Scientist: The target is the UPF0102 protein SO_0299 from Gammaproteobacteria: MTLGQQAESLAQSYLEQQGLSFVERNVRYPFGEIDLVMRHKKYWVFVEVKYRSANQFGGAIQALSKAQIGRIRMAASHYLQSHKLDVPCRFDVVAIEDTQIQWLVDAF

The starting nanobody, numbered sequentially rather than by an antibody scheme, is: QLQLVESGGGLVQAGGSMRLSCAASRNFDAFYIGWHRQAPGKQRELVAKIFLGEISYLDSVKGRFTISRDNTKNTVYLQMNSLKVEDTAVYYCAAVLFADFKLYWGQGTQVTVSS

Here is the predicted structure of the unmutated complex.
Amino acid sequence: MTLGQQAESLAQSYLEQQGLSFVERNVRYPFGEIDLVMRHKKYWVFVEVKYRSANQFGGAIQALSKAQIGRIRMAASHYLQSHKLDVPCRFDVVAIEDTQIQWLVDAF
Amino acid sequence: QLQLVESGGGLVQAGGSMRLSCAASRNFDAFYIGWHRQAPGKQRELVAKIFLGEISYLDSVKGRFTISRDNTKNTVYLQMNSLKVEDTAVYYCAAVLFADFKLYWGQGTQVTVSS
């Protein structure tokens, strides 16, 4: 039960409450990985989960680099191809910061 | 509907110790539990928290304050040692639940540290 696994579980529960359906998580390839695979209507939604402790102690949730985005896009493309899915997809970010959860639809 | 009730505040001399309690009305599963305080004329500030199981503290209270939780009693604690006049404030507990993602506050307990 790592901090990252807890954050992914929280993000999954949050998105399910928003009406999305869970497919799987922690999809890993040598070239990239996907934190959560979800569905919403016809869309397959690939979700990156970010988390941090925000307070007067400093610290901010790090933005995704172009390289990270590229790896997520490659992982998602491979996922769809390997499952023979010709479907609309999108990339969402769930950012968890203390008392707040921000859901960024179609973030990249 | 979660209720949080703080207790244990009062008057204490500088250098003393005090333990605050935050009793929950029922068992709860929270991803955020925190103690916040508000001094007169100031904004409410975070003092200590448990976020996704990780504990952290405001710099000015590190080493003096300890947050803990007793799940068997549905109670969260703040042990405050080496108290200073600047710690004088109303202390509030807060939680955000997995079940509804809502932020719940207690009504607060006054802590007054006299020189």
């Amino acid at each position: 039960m790592t901090l990252g696994q807890q954050a992914e579980s929280l993000a999954q529960s949050y998105l399910e409450q928003q009406g999305l359906s869970f497919v799987e998580r922690n999809v890993r390839y040598p070239f990239g990985e996907i934190d959560l695979v979800m569905r919403h209507k016809k869309y397959w939604v690939f979700v990156e989960v970010k988390y941090r402790s925000a307070n007067q102690f400093g610290g901010a949730i790090q933005a995704l680099s172009k390289a990270q985005i590229g790896r997520i896009r490659m992982a998602a493309s491979h996922y769809l191809q390997s499952h023979k899915l010709d479907v609309p997809c999108r990339f969402d970010v769930v950012a968890i910061e203390d008392t707040q959860i921000q859901w960024l639809v179609d973030a990249f | 509907q979660l209720q949080l009730v703080e207790s244990g505040g009062g008057l204490v001399q500088a250098g003393g110790s005090m333990r605050l309690s935050c009793a929950a009305s029922r068992n709860f599963d929270a991803f955020y539990i925190g103690w916040h305080r508000q001094a007169p004329g100031k904004q409410r500030e975070l003092v200590a928290k448990i976020f996704l199981g990780e504990i952290s503290y405001l710099d000015s209270v590190k080493g003096r304050f300890t947050i803990s939780r007793d799940n068997t009693k549905n109670t969260v604690y703040l042990q405050m040692n080496s108290l200073k006049v600047e710690d004088t404030a109303v202390y509030y507990c807060a939680a955000v639940l997995f079940a509804d993602f809502k932020l719940y506050w207690g009504q607060g307990t006054q802590v007054t540290v006299s020189s």

Colleague: All the structures and outcomes here are computed predictions, with no experimental check.

Scientist: In the binder's CDR1, Phe31 rests against target Leu10 and Ile101. Is F31Y predicted to hurt or help binding?

Colleague: It helps in the model, and Tyr31 joins the parent sequence. Tyrosine keeps the aromatic ring and touches the same two residues, so the contacts don't explain the gain.

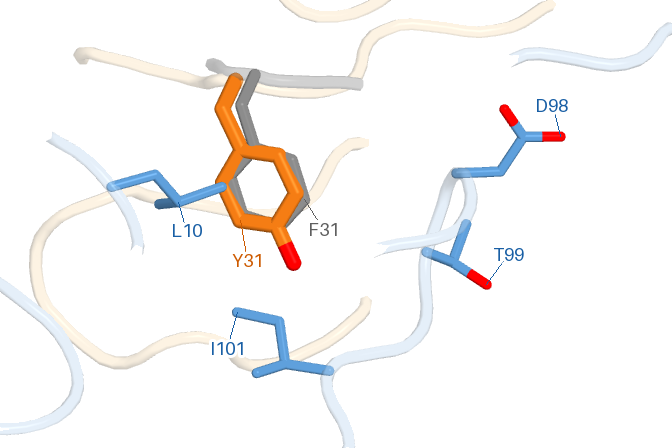
F31Y, with the old side chain in gray, the new one in orange, and target Leu10, Asp98, Thr99 and Ile101 in blue. Only one of the repeated predictions is pictured each time, with dashes for its possible hydrogen bonds; the description keeps to bonds found in a majority of the models.

Scientist: Leu52 in CDR2 contacts target Leu3, Gln6 and Ala7, and its backbone hydrogen-bonds to that glutamine. Which direction does predicted binding move with L52H?

Colleague: Sharply downward, so leucine stays. The binder can no longer be placed with confidence. Histidine may be too polar for this largely nonpolar patch of helix.

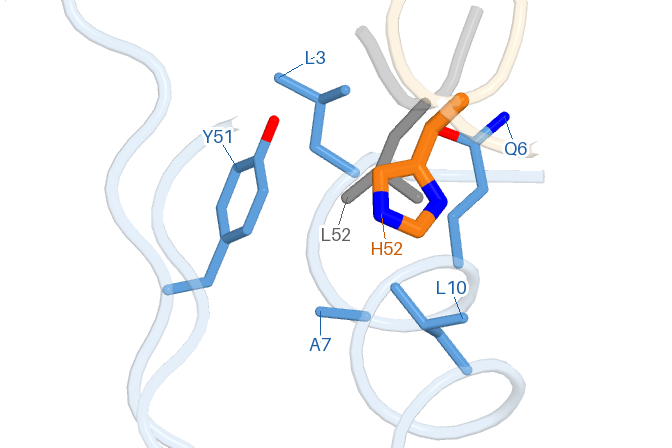
L52H beside target Leu3, Gln6, Ala7, Leu10 and Tyr51.

Scientist: Phe101 in CDR3 reaches target Leu10, Ser13, Tyr14, Gln17 and Ile101. Is modelled binding enhanced by F101T?

Colleague: No, it is predicted to diminish, and the mutation is dropped. Threonine retains only target Ile101, probably because it is too short to bridge that strand residue and the helix.

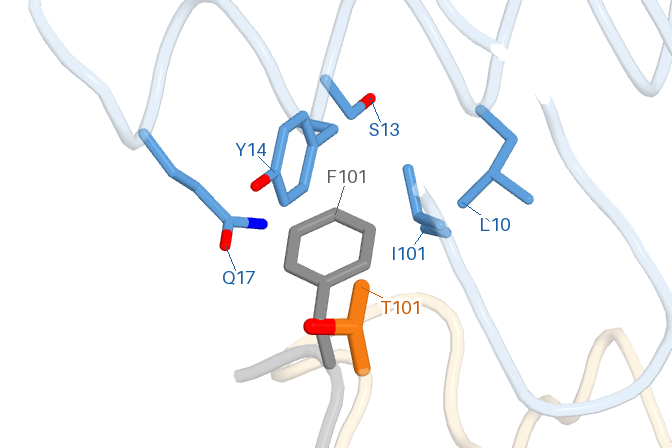
F101T with target Leu10, Ser13, Tyr14, Gln17 and Ile101.

Scientist: Binder Tyr31 lies against target Leu10 and Ile101. Will Y31P let the binder engage more strongly in the model?

Colleague: No, far less strongly by prediction, so Tyr31 remains. No reliable bound arrangement emerges. Proline removes the aromatic ring and constrains the CDR1 backbone, and either could be responsible.

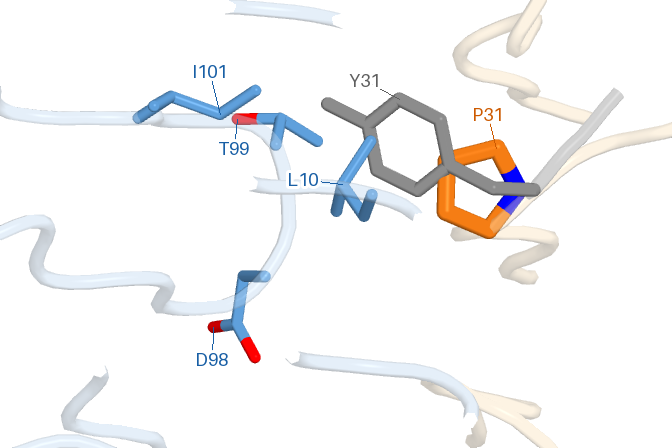
Y31P near target Leu10, Asp98, Thr99 and Ile101.

Scientist: L52F replaces the binder leucine that meets target Leu3, Gln6 and Ala7. Is this design predicted to bind less well than the parent sequence?

Colleague: No, comparable binding is predicted, and Leu52 is retained. Phenylalanine covers the same residues plus target Ile96, but loses the backbone hydrogen bond. Binder Phe51 also picks up target Arg52, and binder Glu54 meets target Leu3. Given the histidine result, hydrophobicity seems to matter more here than exact shape.

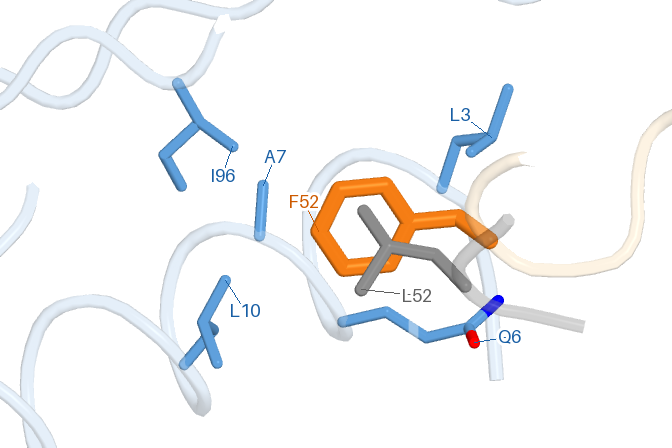
L52F among target Leu3, Gln6, Ala7, Leu10 and Ile96.

Scientist: Phe98 in CDR3 leans on target Leu10. Does F98W hurt or help predicted binding?

Colleague: Neither, so the parent sequence stands. Tryptophan also meets only that leucine, and its larger ring system apparently adds little useful packing.

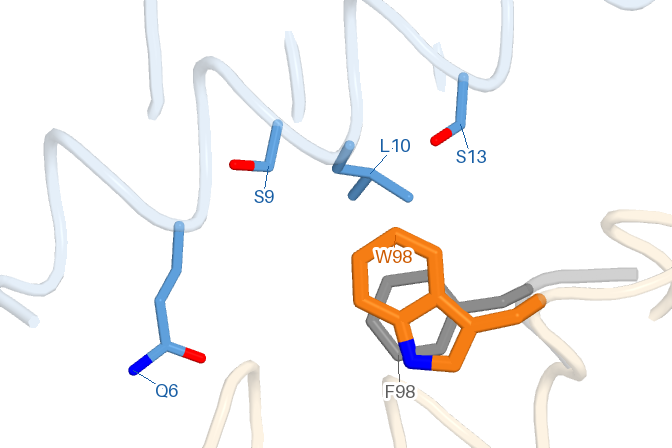
F98W alongside target Gln6, Ser9, Leu10 and Ser13.

Scientist: Tyr57 in CDR2 has no consistent contact with the target. Which way does computed binding move with Y57M?

Colleague: Nowhere; it stays flat, and the tyrosine is kept. Methionine just grazes the target's Phe57, which suggests this side chain lies at the margin of the interface.

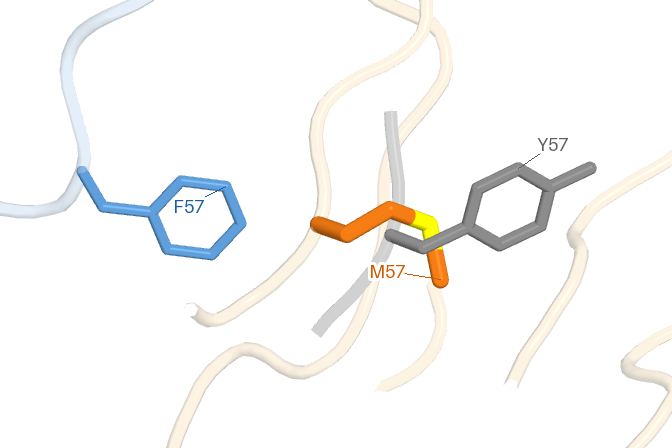
Y57M in the binder, shown with target Phe57.

Scientist: F98Y changes binder Phe98, whose partner is target Leu10. Is predicted binding enhanced in this design?

Colleague: Yes, enhanced in the model, and Tyr98 enters the parent sequence. The ring still sits on the same leucine, so the contacts give no explanation. Perhaps the hydroxyl suits a partly exposed position better than phenylalanine's bare ring edge or tryptophan's bulk.

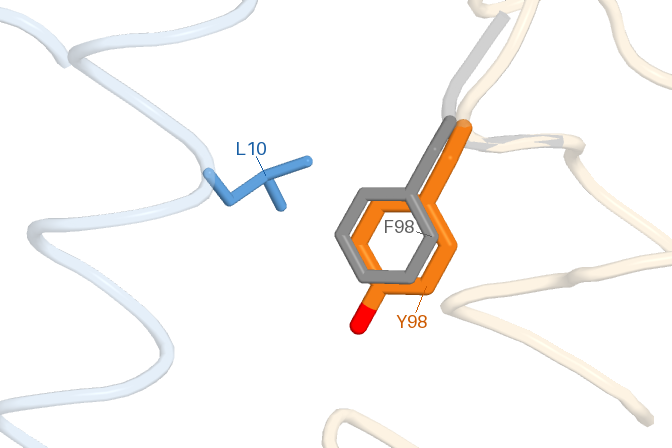
F98Y next to target Leu10.

Scientist: Leu58 in CDR2 touches target Phe57. Will L58F let the modelled binder engage more strongly?

Colleague: No, it is expected to engage about as strongly, so Leu58 stays. Phenylalanine meets the same target ring, and either hydrophobic side chain appears sufficient.

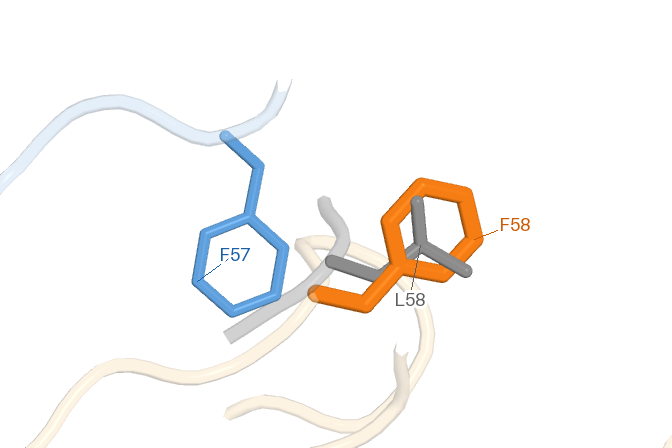
L58F beside target Phe57.

Scientist: Binder Phe101 spans target Leu10, Ser13, Tyr14, Gln17 and Ile101. Would the F101L design be expected to bind less well than the parent sequence?

Colleague: Yes, it is predicted to bind less well, and it is set aside. Leucine holds only target Tyr14 and Ile101, although binder Tyr31 gains a hydrogen bond to the backbone of target Asp98. Being hydrophobic seems insufficient without the ring's reach along the helix.

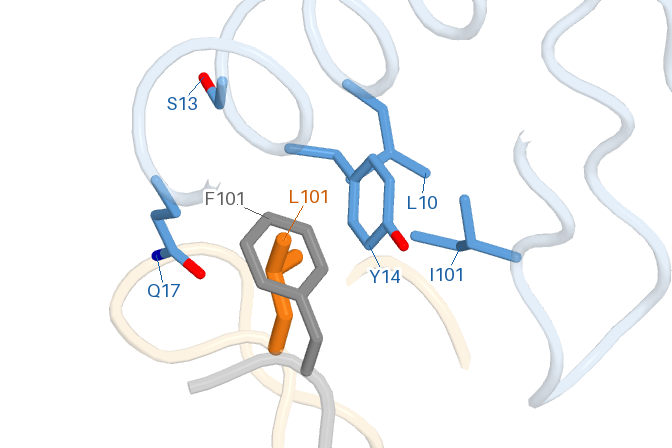
F101L facing target Leu10, Ser13, Tyr14, Gln17 and Ile101.

Scientist: Phe51 in CDR2 now lies against target Ile96 and Asp98. Does F51S hurt or help in the prediction?

Colleague: It hurts, so Phe51 is kept. Serine hydrogen-bonds to target Asp98, and binder Tyr31 bonds to that residue's backbone. However, the contact with target Ile96 disappears, and binder Ser56 leaves target Phe57. The new polar bonds probably don't repay the lost packing.

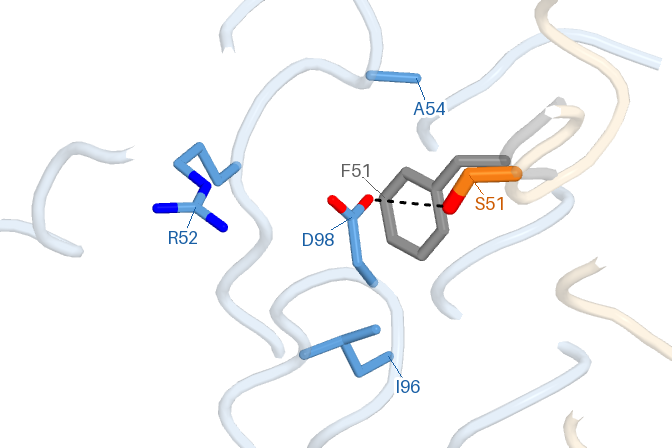
F51S with target Arg52, Ala54, Ile96 and Asp98.

Scientist: F101G removes the binder ring lying between target Ile101 and the helix from Leu10 to Gln17. Which direction does predicted binding move?

Colleague: Steeply downward, leaving the parent sequence unchanged. The model finds no dependable way to seat the binder. Glycine offers no side chain to pack and may also loosen CDR3, which could explain why it fares worse than threonine or leucine.

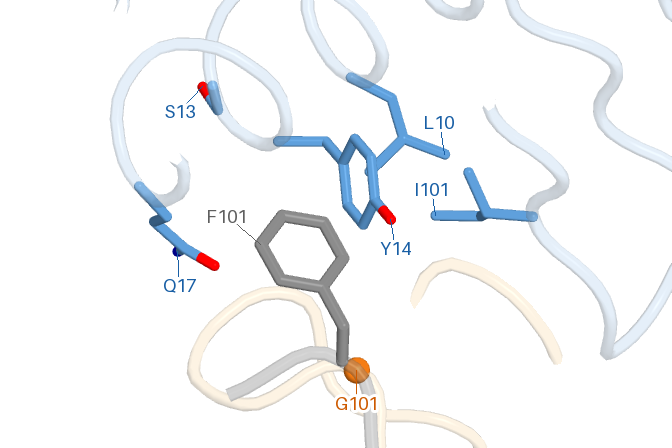
F101G near target Leu10, Ser13, Tyr14, Gln17 and Ile101.

Scientist: Back at binder Phe51, against target Ile96 and Asp98, is computed binding enhanced by F51V?

Colleague: No, essentially unaltered, and valine isn't adopted. It only brushes target Asp98, but hydrogen bonds appear elsewhere: from binder Tyr31 to the backbones of target Asp98 and Thr99, and from the backbone of binder Tyr98 to target Gln17. These may offset the missing ring, and valine, unlike serine, keeps the position nonpolar.

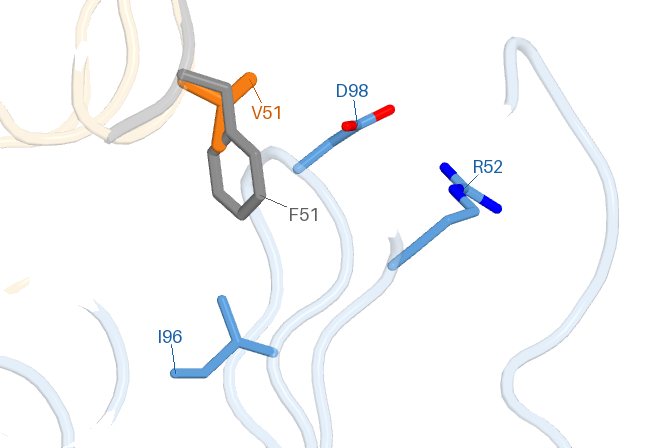
F51V alongside target Arg52, Ile96 and Asp98.

Scientist: Leu103 in CDR3 rests on target Thr99. Will L103P let the binder engage more strongly in the prediction?

Colleague: Yes, more strongly as modelled, and Pro103 is carried forward. Proline itself hardly reaches that threonine, but binder Trp105, in the framework, now does. Binder Phe51 gains target Leu3 and Tyr51, while both it and binder Lys49 stop packing against target Asp98. Binder Leu52 loses its backbone bond to target Gln6. Such scattered changes suggest that proline shapes CDR3 and adjusts how the whole binder sits.

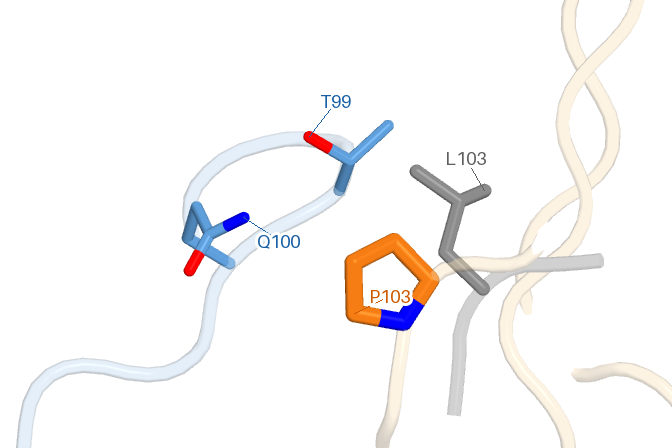
L103P beside target Thr99 and Gln100.

Scientist: Binder Pro103 only skims target Thr99. Would the P103N design be expected to bind less well than the parent sequence?

Colleague: Yes, its predicted binding is much weaker, so proline stays. Asparagine packs against that threonine and hydrogen-bonds to its backbone, and binder Leu52 regains its bond to target Gln6. But binder Trp105 loses target Thr99, and binder Phe51 trades target Tyr51 for Asp98. Loop shape seems to count for more here than direct contact.

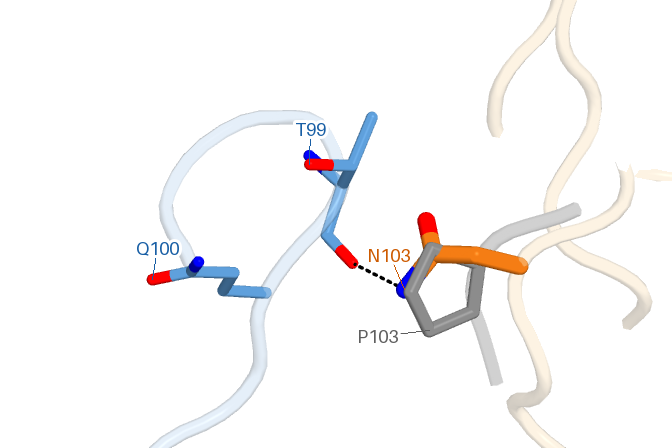
P103N with target Thr99 and Gln100.

Scientist: Y31W enlarges the binder ring resting on target Leu10 and Ile101. Does it hurt or help modelled binding?

Colleague: It hurts, and Tyr31 is retained. Tryptophan keeps both partners and adds target Ile96. Binder Pro103 settles onto target Thr99, while binder Trp105 comes away from it. The bulkier ring may nudge the binder into a less favorable position.

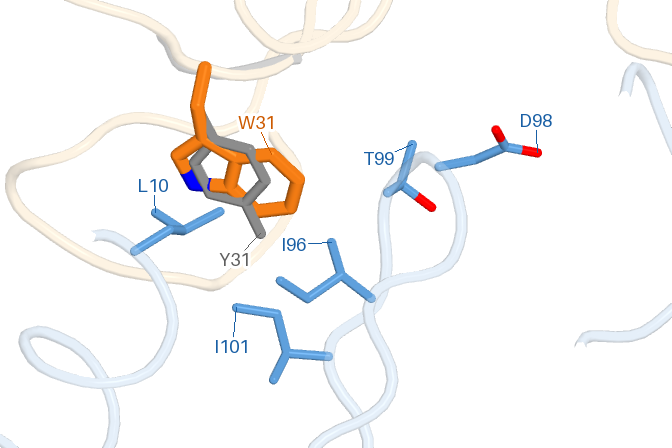
Y31W among target Leu10, Ile96, Asp98, Thr99 and Ile101.

Scientist: Which design comes out best overall?

Colleague: The one combining F31Y, F98Y and L103P. It is predicted to bind far better than the start, with moderate confidence in its interface. Its sequence is: QLQLVESGGGLVQAGGSMRLSCAASRNFDAYYIGWHRQAPGKQRELVAKIFLGEISYLDSVKGRFTISRDNTKNTVYLQMNSLKVEDTAVYYCAAVLYADFKPYWGQGTQVTVSS

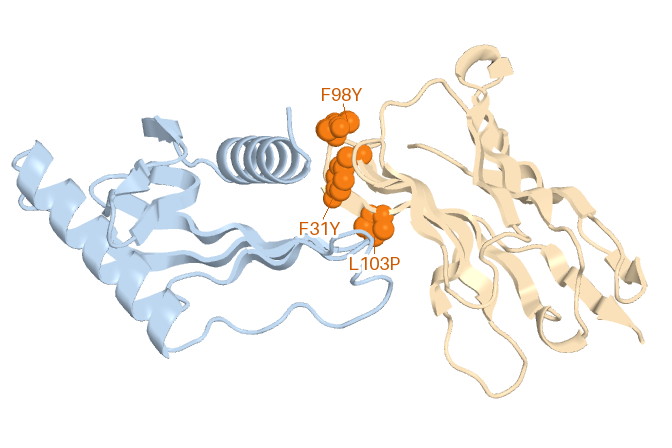
The final complex, with the target in pale blue, the binder in pale orange, and the side chains changed by F31Y, F98Y and L103P as orange spheres.

Scientist: So what does this target want from a binder?

Colleague: The predictions favor aromatic rings gathered around target Leu10: tyrosines at binder positions 31 and 98, and Phe101 bridging the helix and target Ile101. In CDR2 they favor nonpolar side chains: phenylalanine or valine at 51, and leucine or phenylalanine both at 52, by target Leu3 and Ala7, and at 58, by target Phe57. Proline is preferred at binder position 103, with Trp105 against target Thr99. The modelled interface also includes binder Lys49's salt bridge to target Asp98 and binder Ala99's backbone bond to target Gln17, though no mutation at either position tests them.

In the binder, the predictions argue against shrinking Phe101, putting serine at 51 or histidine at 52, placing proline or tryptophan at 31, and using asparagine at 103, even where the change brings an extra contact or hydrogen bond.